# Fitting a minibinder to the 12 kDa subunit of NADH-ubiquinone oxidoreductase

A bulky tryptophan juts from a helical stretch of our target, the NADH-ubiquinone oxidoreductase 12 kDa subunit from Agaricomycetes. Greasy and charged side chains mingle around it.

The target: MTSQEQAIAKVKAQLQERDTTLRESWVKAMEARLVQDELGKCQKQEGVNHYENCKWLADKYLAMLKENRLKGYKQIDV

The starting 94-residue minibinder: SKEEILEKKMKNFIKLVLAILKGEDVSDDALDAGLKFIVISPIGLGIYMMMKELIKIIGKKNPKQAKKYSKKLAKVKLLLQKRYKKEAKKRLNQ

Computed backbone of the complex, before any changes:
Amino acid sequence: MTSQEQAIAKVKAQLQERDTTLRESWVKAMEARLVQDELGKCQKQEGVNHYENCKWLADKYLAMLKENRLKGYKQIDV
Amino acid sequence: SKEEILEKKMKNFIKLVLAILKGEDVSDDALDAGLKFIVISPIGLGIYMMMKELIKIIGKKNPKQAKKYSKKLAKVKLLLQKRYKKEAKKRLNQ
Repeated sequence: MTSQEQAIAKVKAQLQERDTTLRESWVKAMEARLVQDELGKCQKQEGVNHYENCKWLADKYLAMLKENRLKGYKQIDV
Repeated sequence: SKEEILEKKMKNFIKLVLAILKGEDVSDDALDAGLKFIVISPIGLGIYMMMKELIKIIGKKNPKQAKKYSKKLAKVKLLLQKRYKKEAKKRLNQ
């Protein structure tokens, strides 16, 4: 294997590893953002009853953030 | 085959990476090919992050080219965001 082929293989491996690590973090951040968006819609629609009717979304959002932190997913601005 | 085409484009992209890291001037055509490869590649997010770093390196010698391609890369980022938002919606609907 030539020196150039070795460098190409090494960079390719680095790109693949970086993509795998970042992909899950990006998707998880986007999932949390979508739930946060749904919480916002719920709060607008429910008015004075928003706490009782939207609590399940707030709890879900906070649980997602906690899980993402515990699993080591990077906090990425999506 | 589709796999052979993607492998050739990957090899060409990595040669572009190595050229930029060596401080060589690179053509707009090569950078355009790199941007297109982000969109079609199964590891497009990894390639996007590498292109972001490469544009910073280019900016040390050619700020005009770096500014042009930073704008183009931002448009590619929006396409990637749209792709992963769709995947996130799919996961949440399960």

Every structure and binding verdict here is predicted, and none is measured. The binder's first helix lies along target Ile8 to Leu15, its third begins at target Asp19, and its fourth runs past that tryptophan, Trp26. Each mutant is compared with the template, the best design so far.

## I14V/E53D/L80I/R91Y

Can the interface absorb four scattered replacements? This mutant is expected to be a much weaker binder, and it has no reliable pose. In the template, binder Glu53 forms a salt bridge with target Arg18, and binder Arg91 with target Glu24 and Glu31. Shortening one and neutralizing the other may undo those pairings.

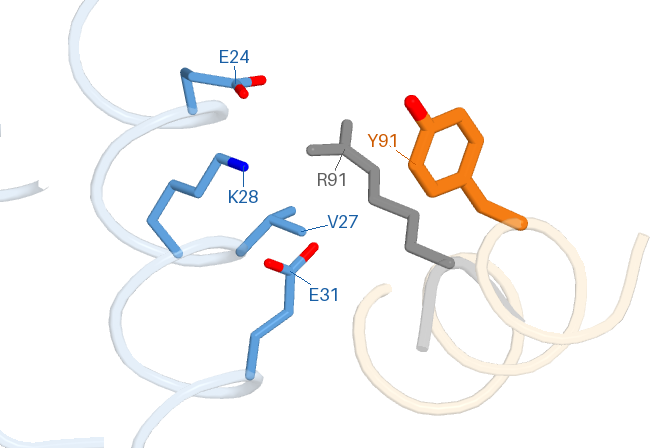
R91Y overlaid on the template's pose near target Glu24 and Glu31, with the old side chain gray, the new one orange and target residues blue. Here and below, any dashes link polar atoms that lie close in one sampled model; the text goes by what most predictions agree on, which may be fewer bonds.

## Y84M/E87D/A88F/L92I

What about reshaping the fourth helix? A far weaker binder is expected, with no trustworthy placement. Binder Tyr84 normally hydrogen-bonds to target Arg23 and rests on Trp26, while binder Ala88 sits against target Met30 and Glu31, where phenylalanine may not fit.

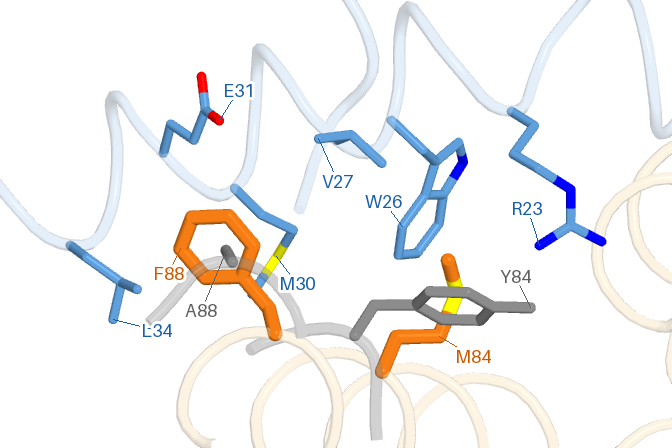
A88F and Y84M beside target Arg23, Trp26 and Met30.

## L21R/I43V/M49Q/K77N

Do more polar side chains suit the site? The mutant is expected to be a stronger binder and becomes the template. The binder's Gln49 adds target Arg18 to its Leu22 contact, Asn77 trades target Trp26 for a hydrogen bond to the Asp77 backbone, and Val43 releases target Gln16. Binder Arg21 lands near the like-charged target Arg18, so not every change looks helpful.

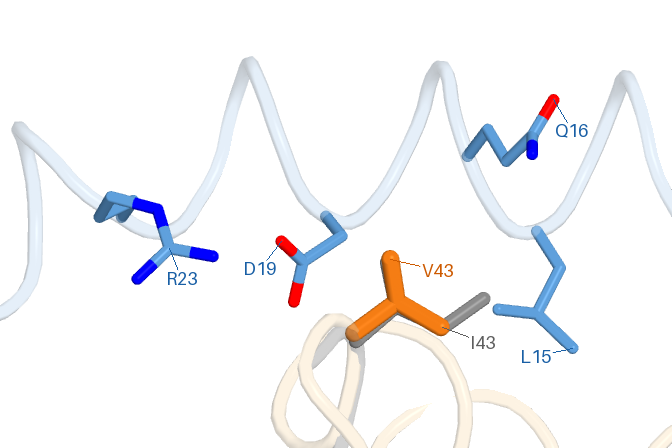
I43V beside target Leu15, Gln16 and Asp19.

## R21K/V43E/Q49E/M50E

Does a cluster of glutamates help? Expected binding is about the same, so the template stays. Binder Glu43 hydrogen-bonds to target Gln16, and binder Glu50 pairs with target Arg18. Both give up target Leu15, so polar gains may merely offset lost packing.

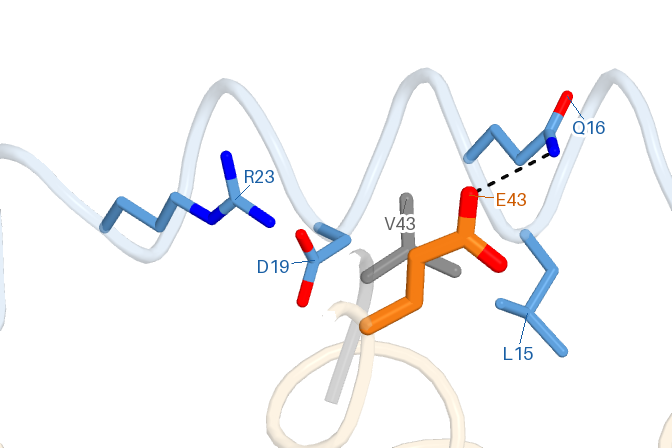
V43E beside target Leu15, Gln16 and Asp19.

## K11N/L18F/L45V/G46A

Is there room for a larger ring and an extra methyl? The mutant is expected to bind comparably and is set aside. Binder Phe18 reaches target Ile8, and binder Ala46 touches target Leu15 while keeping its backbone bond to Asp19. Meanwhile, binder Glu53 loses its salt bridge.

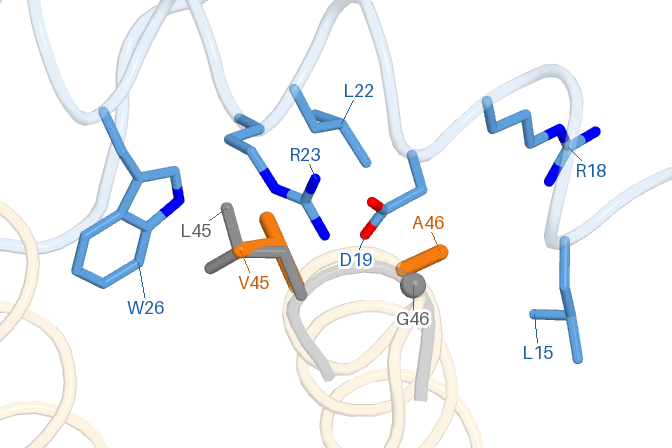
L45V and G46A near target Asp19, Leu22 and Trp26.

## M50S/E53K/A88V/R91M

How do these changes to the third and fourth helices fare? The mutant is expected to be a much weaker binder, its position uncertain. Serine probably cannot cover target Val11 and Leu15 as binder Met50 does, and binder Lys53 would bring positive charge toward target Arg18.

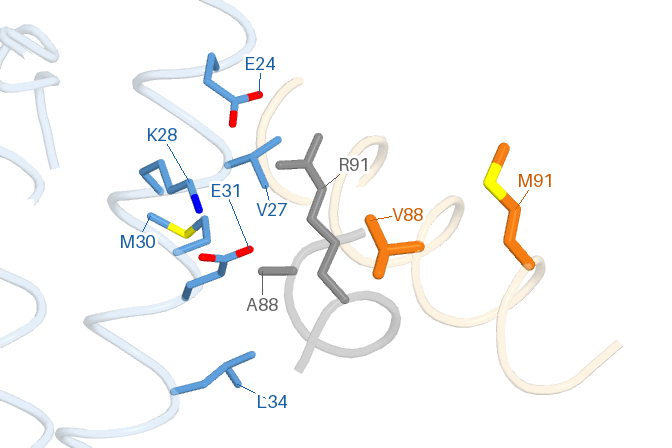
R91M and A88V overlaid on the template's pose near target Glu24, Val27 and Met30.

## K15L/V43I/I47A/Q49E

Does redistributing hydrophobic bulk matter? Little change in binding is expected, and the template stands. Binder Leu15 settles onto target Ile8, while binder Ala47 only grazes target Leu15, perhaps an even trade.

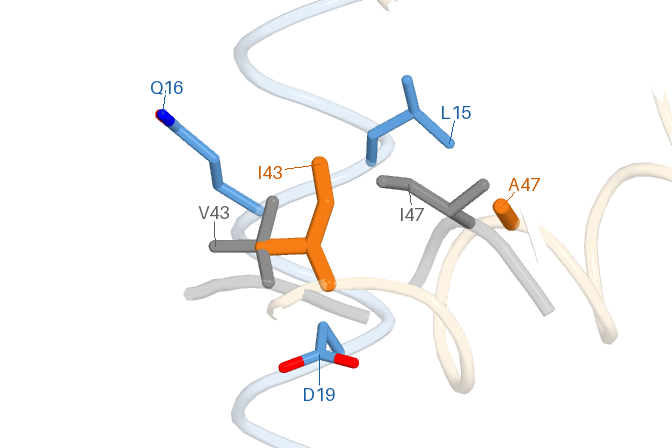
V43I and I47A near target Leu15 and Asp19.

## M10A/K52R/L80R/E87D

What happens when alanine and arginine replace greasy residues? The expected result is a far weaker binder without a dependable pose. In the template, binder Met10 lies on target Lys12 and Leu15, and binder Leu80 on target Trp26. Both patches may lose their nonpolar cover.

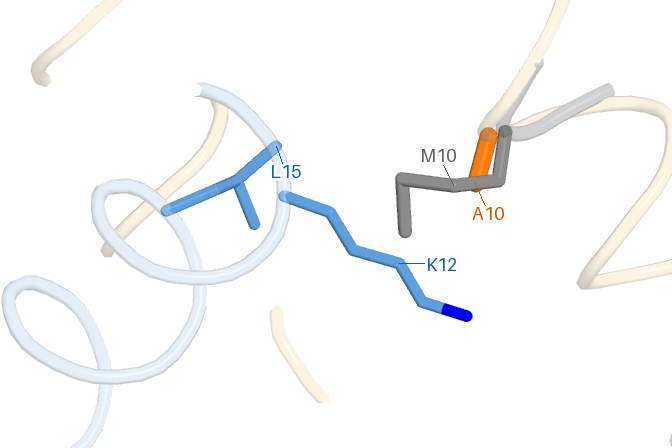
M10A overlaid on the template's pose beside target Lys12 and Leu15.

## D25K/G44A/L45A/N77K

How about two alanines and two lysines? This mutant is expected to be a stronger binder and takes over as template. Binder Ala44 joins positions 45 and 46 in donating backbone hydrogen bonds to target Asp19, a natural partner for the free amides at a helix's start. Binder Ala45 gives up target Trp26, but the restored binder Lys77 touches that ring and keeps the bond to target Asp77. No single replacement can claim the gain.

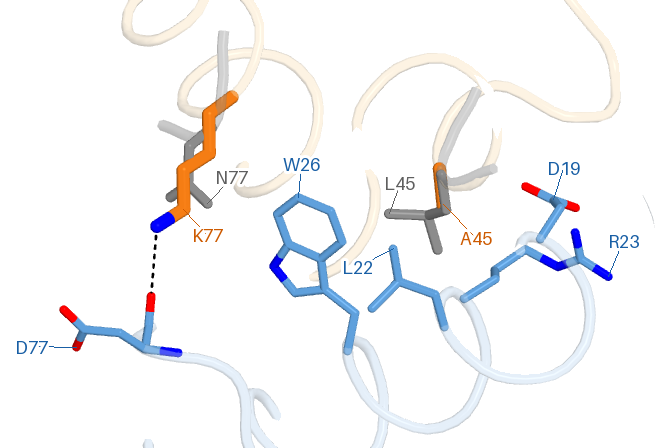
L45A and N77K near target Asp19, Trp26 and Asp77.

## V43A/A45V/Q49M/M50E

Does glutamate at position 50 work in different company? A weaker binder is expected. Binder Glu50 pairs with target Arg18 but leaves Val11, and binder Glu53 loses its own bridge to that arginine. One salt bridge seems to substitute for another at the expense of packing.

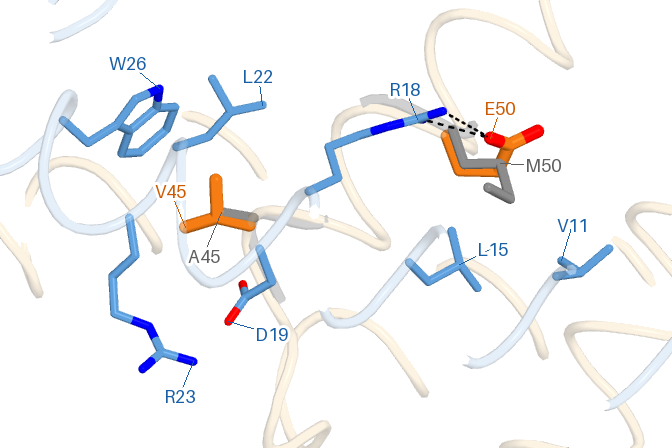
A45V and M50E near target Val11, Arg18 and Leu22.

## L18W/A45R/G46Y/A88K

Can small residues give way to large ones? The mutant is expected to be a much weaker binder, and no convincing complex emerges. Binder Ala45 and Gly46 hold their backbone against target Asp19, an approach that arginine and tyrosine could obstruct.

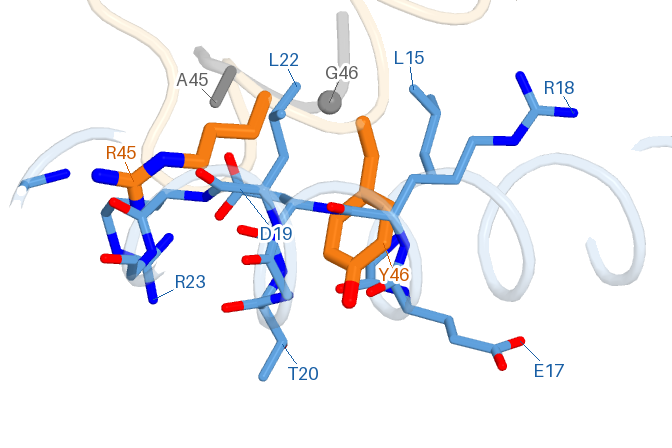
G46Y and A45R overlaid on the template's pose around target Asp19, Leu22 and Arg23.

## E7K/G46D/E87R/A88L

What does rearranging charges do? It gives what is expected to be a far weaker binder, with an unresolved pose. Binder Lys7 cannot keep the salt bridge to target Lys12, and binder Asp46 would put one acid next to another, target Asp19.

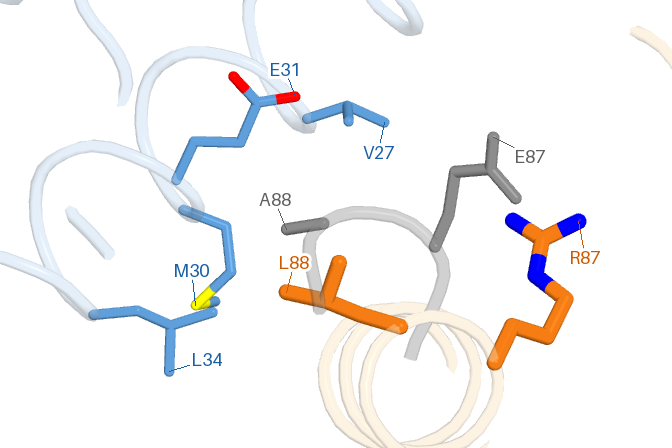
A88L and E87R overlaid on the template's pose near target Val27, Met30 and Glu31.

## L18V/A45I/M50R/E53N

Is arginine a useful stand-in for methionine here? This combination is expected to be a weaker binder. Binder Arg50 hydrogen-bonds to target Gln14, but contacts with target Val11 fall away and binder Asn53 finds no steady partner. Binder Ile45 reaches target Trp26, yet positions 44 and 45 lose their backbone bonds to target Asp19.

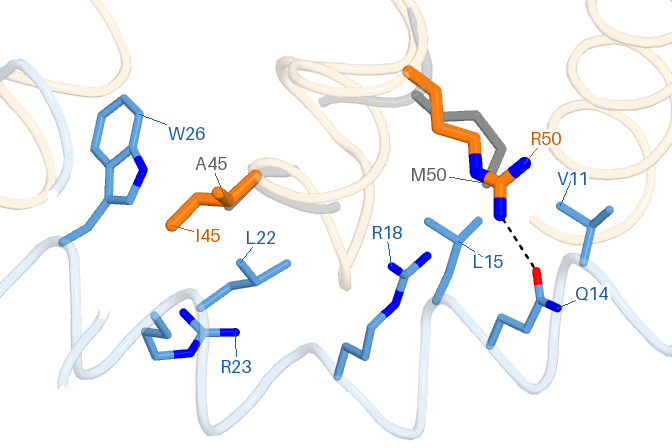
A45I and M50R near target Gln14, Leu15 and Trp26.

## E7R/G46K/K85Y/A88L

Might a lysine complement the target's aspartate? The mutant is expected to be a much weaker binder and cannot be placed with confidence. Size may matter more than charge at binder position 46, though the E7R reversal and added bulk near target Met30 could also be responsible.

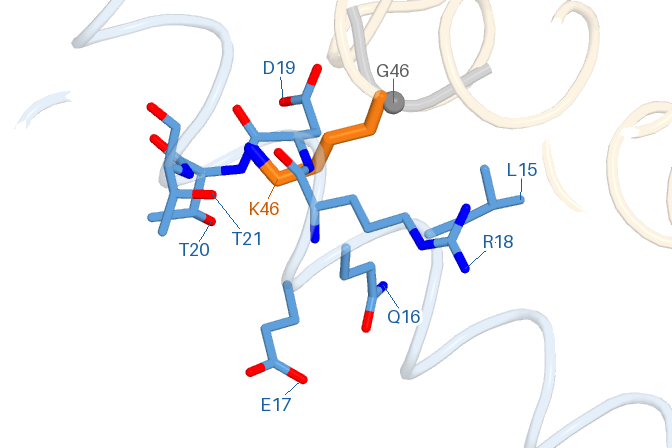
G46K overlaid on the template's pose near target Leu15, Arg18 and Asp19.

## K77H/E87K/K89E/R91Q

Are the fourth helix's charges interchangeable? A far weaker binder is expected, lacking a credible pose. The template's Lys77, Glu87 and Lys89 lean on target Trp26, Val27 and Leu34, respectively, so shape may count too. Binder Gln91 cannot form arginine's salt bridges.

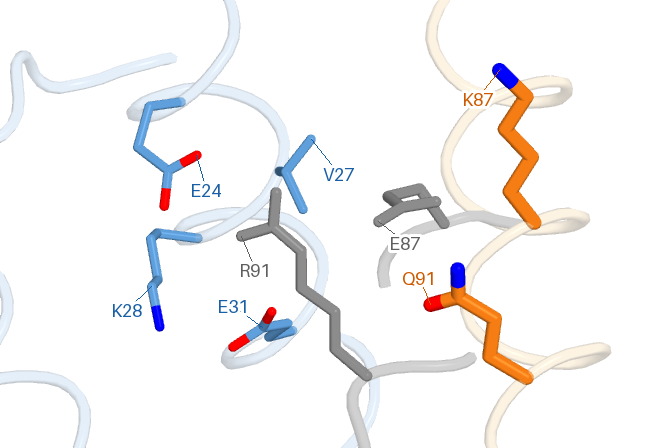
R91Q and E87K overlaid on the template's pose near target Glu24, Val27 and Glu31.

## I14V/G46P/Q49D/K89I

Can proline sit near the start of the third helix? The mutant is expected to be an equally strong binder, more or less, and the template is kept. Binder Pro46 nestles against target Leu15, Asp19 and Leu22, perhaps making up for the lost backbone bonds to Asp19. Binder Val14 retains target Ile8 and Val11.

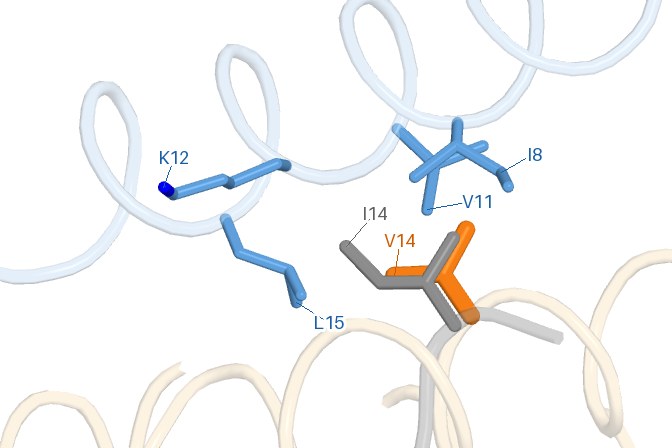
I14V beside target Ile8, Val11, Lys12 and Leu15.

## L18G/I47V/R91E/L92V

What follows from three trims and a charge reversal? The mutant is expected to be a much weaker binder, with no clear docking position. Binder Glu91 would face target Glu24 and Glu31, inviting repulsion. The binder's Gly18 and Val92 also offer less surface to target Val11 and Leu34, respectively.

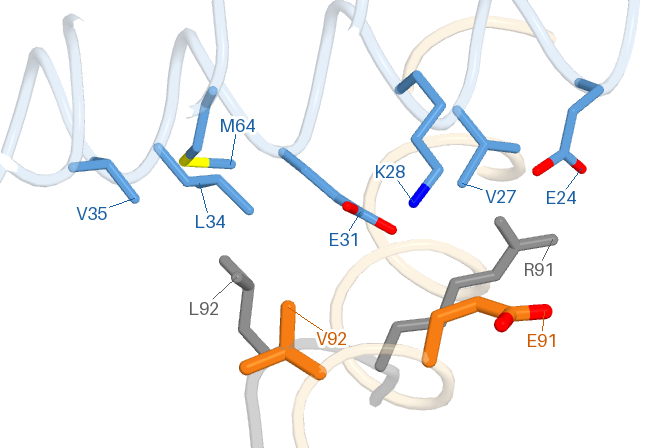
R91E and L92V overlaid on the template's pose near target Glu24, Glu31 and Leu34.

## L18H/V43K/A45H/Q81S

Can polar side chains do the packing? Here a far weaker binder is expected, although a pose survives. Binder His45 hydrogen-bonds to target Asp19, but the backbone bonds from positions 44 and 45 disappear. Binder His18 loses target Val11, and binder Ser81 only brushes target Trp26. These modest losses only partly explain so large a drop.

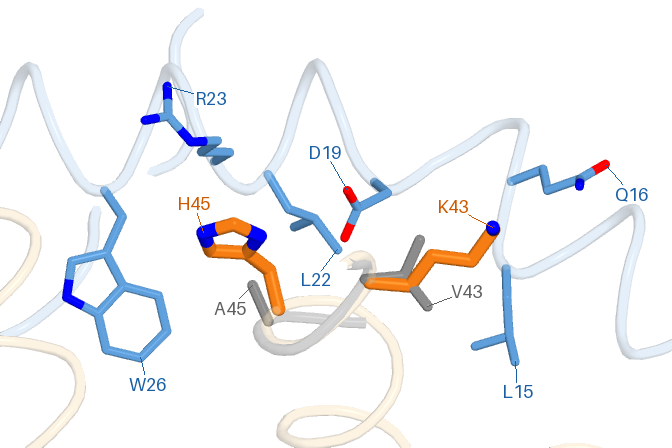
A45H and V43K near target Gln16, Asp19 and Leu22.

## I14V/M50N/E53D/A88E

What if the changes introduce an amide and two acids? The mutant is expected to be a much weaker binder, its pose in doubt. Since I14V is tolerated in another combination, likelier causes are binder Asn50 uncovering target Val11 and Leu15, binder Asp53 falling short of target Arg18, or binder Glu88 meeting target Glu31.

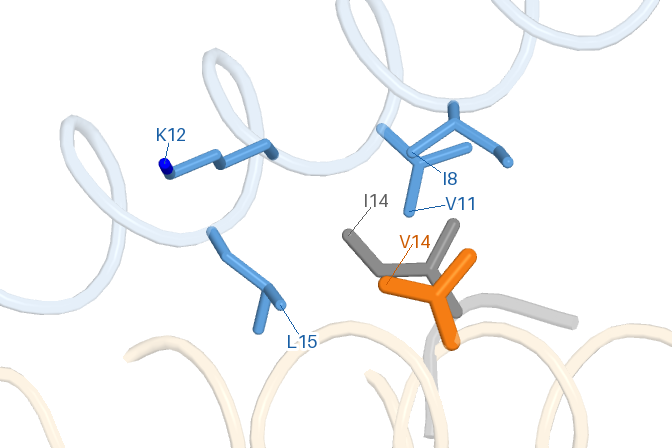
I14V overlaid on the template's pose near target Ile8, Val11 and Leu15.

## The resulting design

The best design carries L21R/D25K/I43V/G44A/L45A/M49Q, with binder Lys77 back as it began. It has a confidently modelled interface and is expected to be a much stronger binder than the start.

Its sequence: SKEEILEKKMKNFIKLVLAIRKGEKVSDDALDAGLKFIVISPVAAGIYQMMKELIKIIGKKNPKQAKKYSKKLAKVKLLLQKRYKKEAKKRLNQ

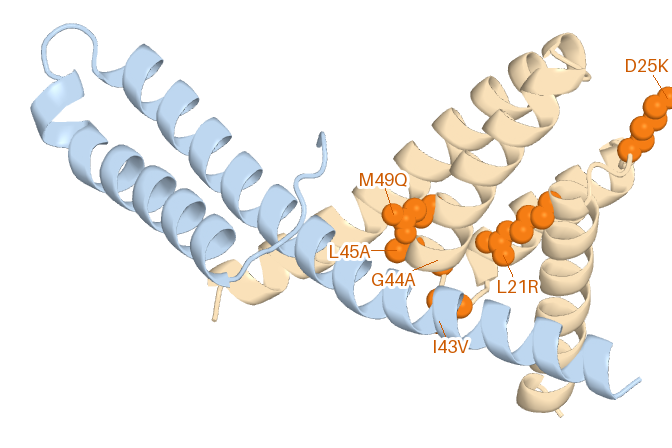
The final complex, with the target pale blue, the binder pale orange and side chains that differ from the start as orange spheres.

## What the target wants

Because replacements come in groups, these preferences are inferences. The predictions favor small residues at binder positions 44 to 46, with backbone amides directed at target Asp19. Position 46 tolerates alanine or proline, while mutants with tyrosine, aspartate or lysine there fare badly.

They also favor hydrophobic side chains at binder positions 14, 18 and 50 over the target's Ile8, Val11 and Leu15, and the binder's Lys77, Leu80, Gln81 and Tyr84 around target Trp26. Binder Ala88 is best kept small against target Met30, with binder Leu92 covering target Leu34 and Val35.

The preferred charge pairs are binder Glu7 with target Lys12, binder Glu53 with target Arg18, and binder Arg91 with target Glu24 and Glu31. The predictions discourage reversing those charges or reworking the far end of the fourth helix, where every mutant that alters position 87, 88 or 91 is expected to be a much weaker binder.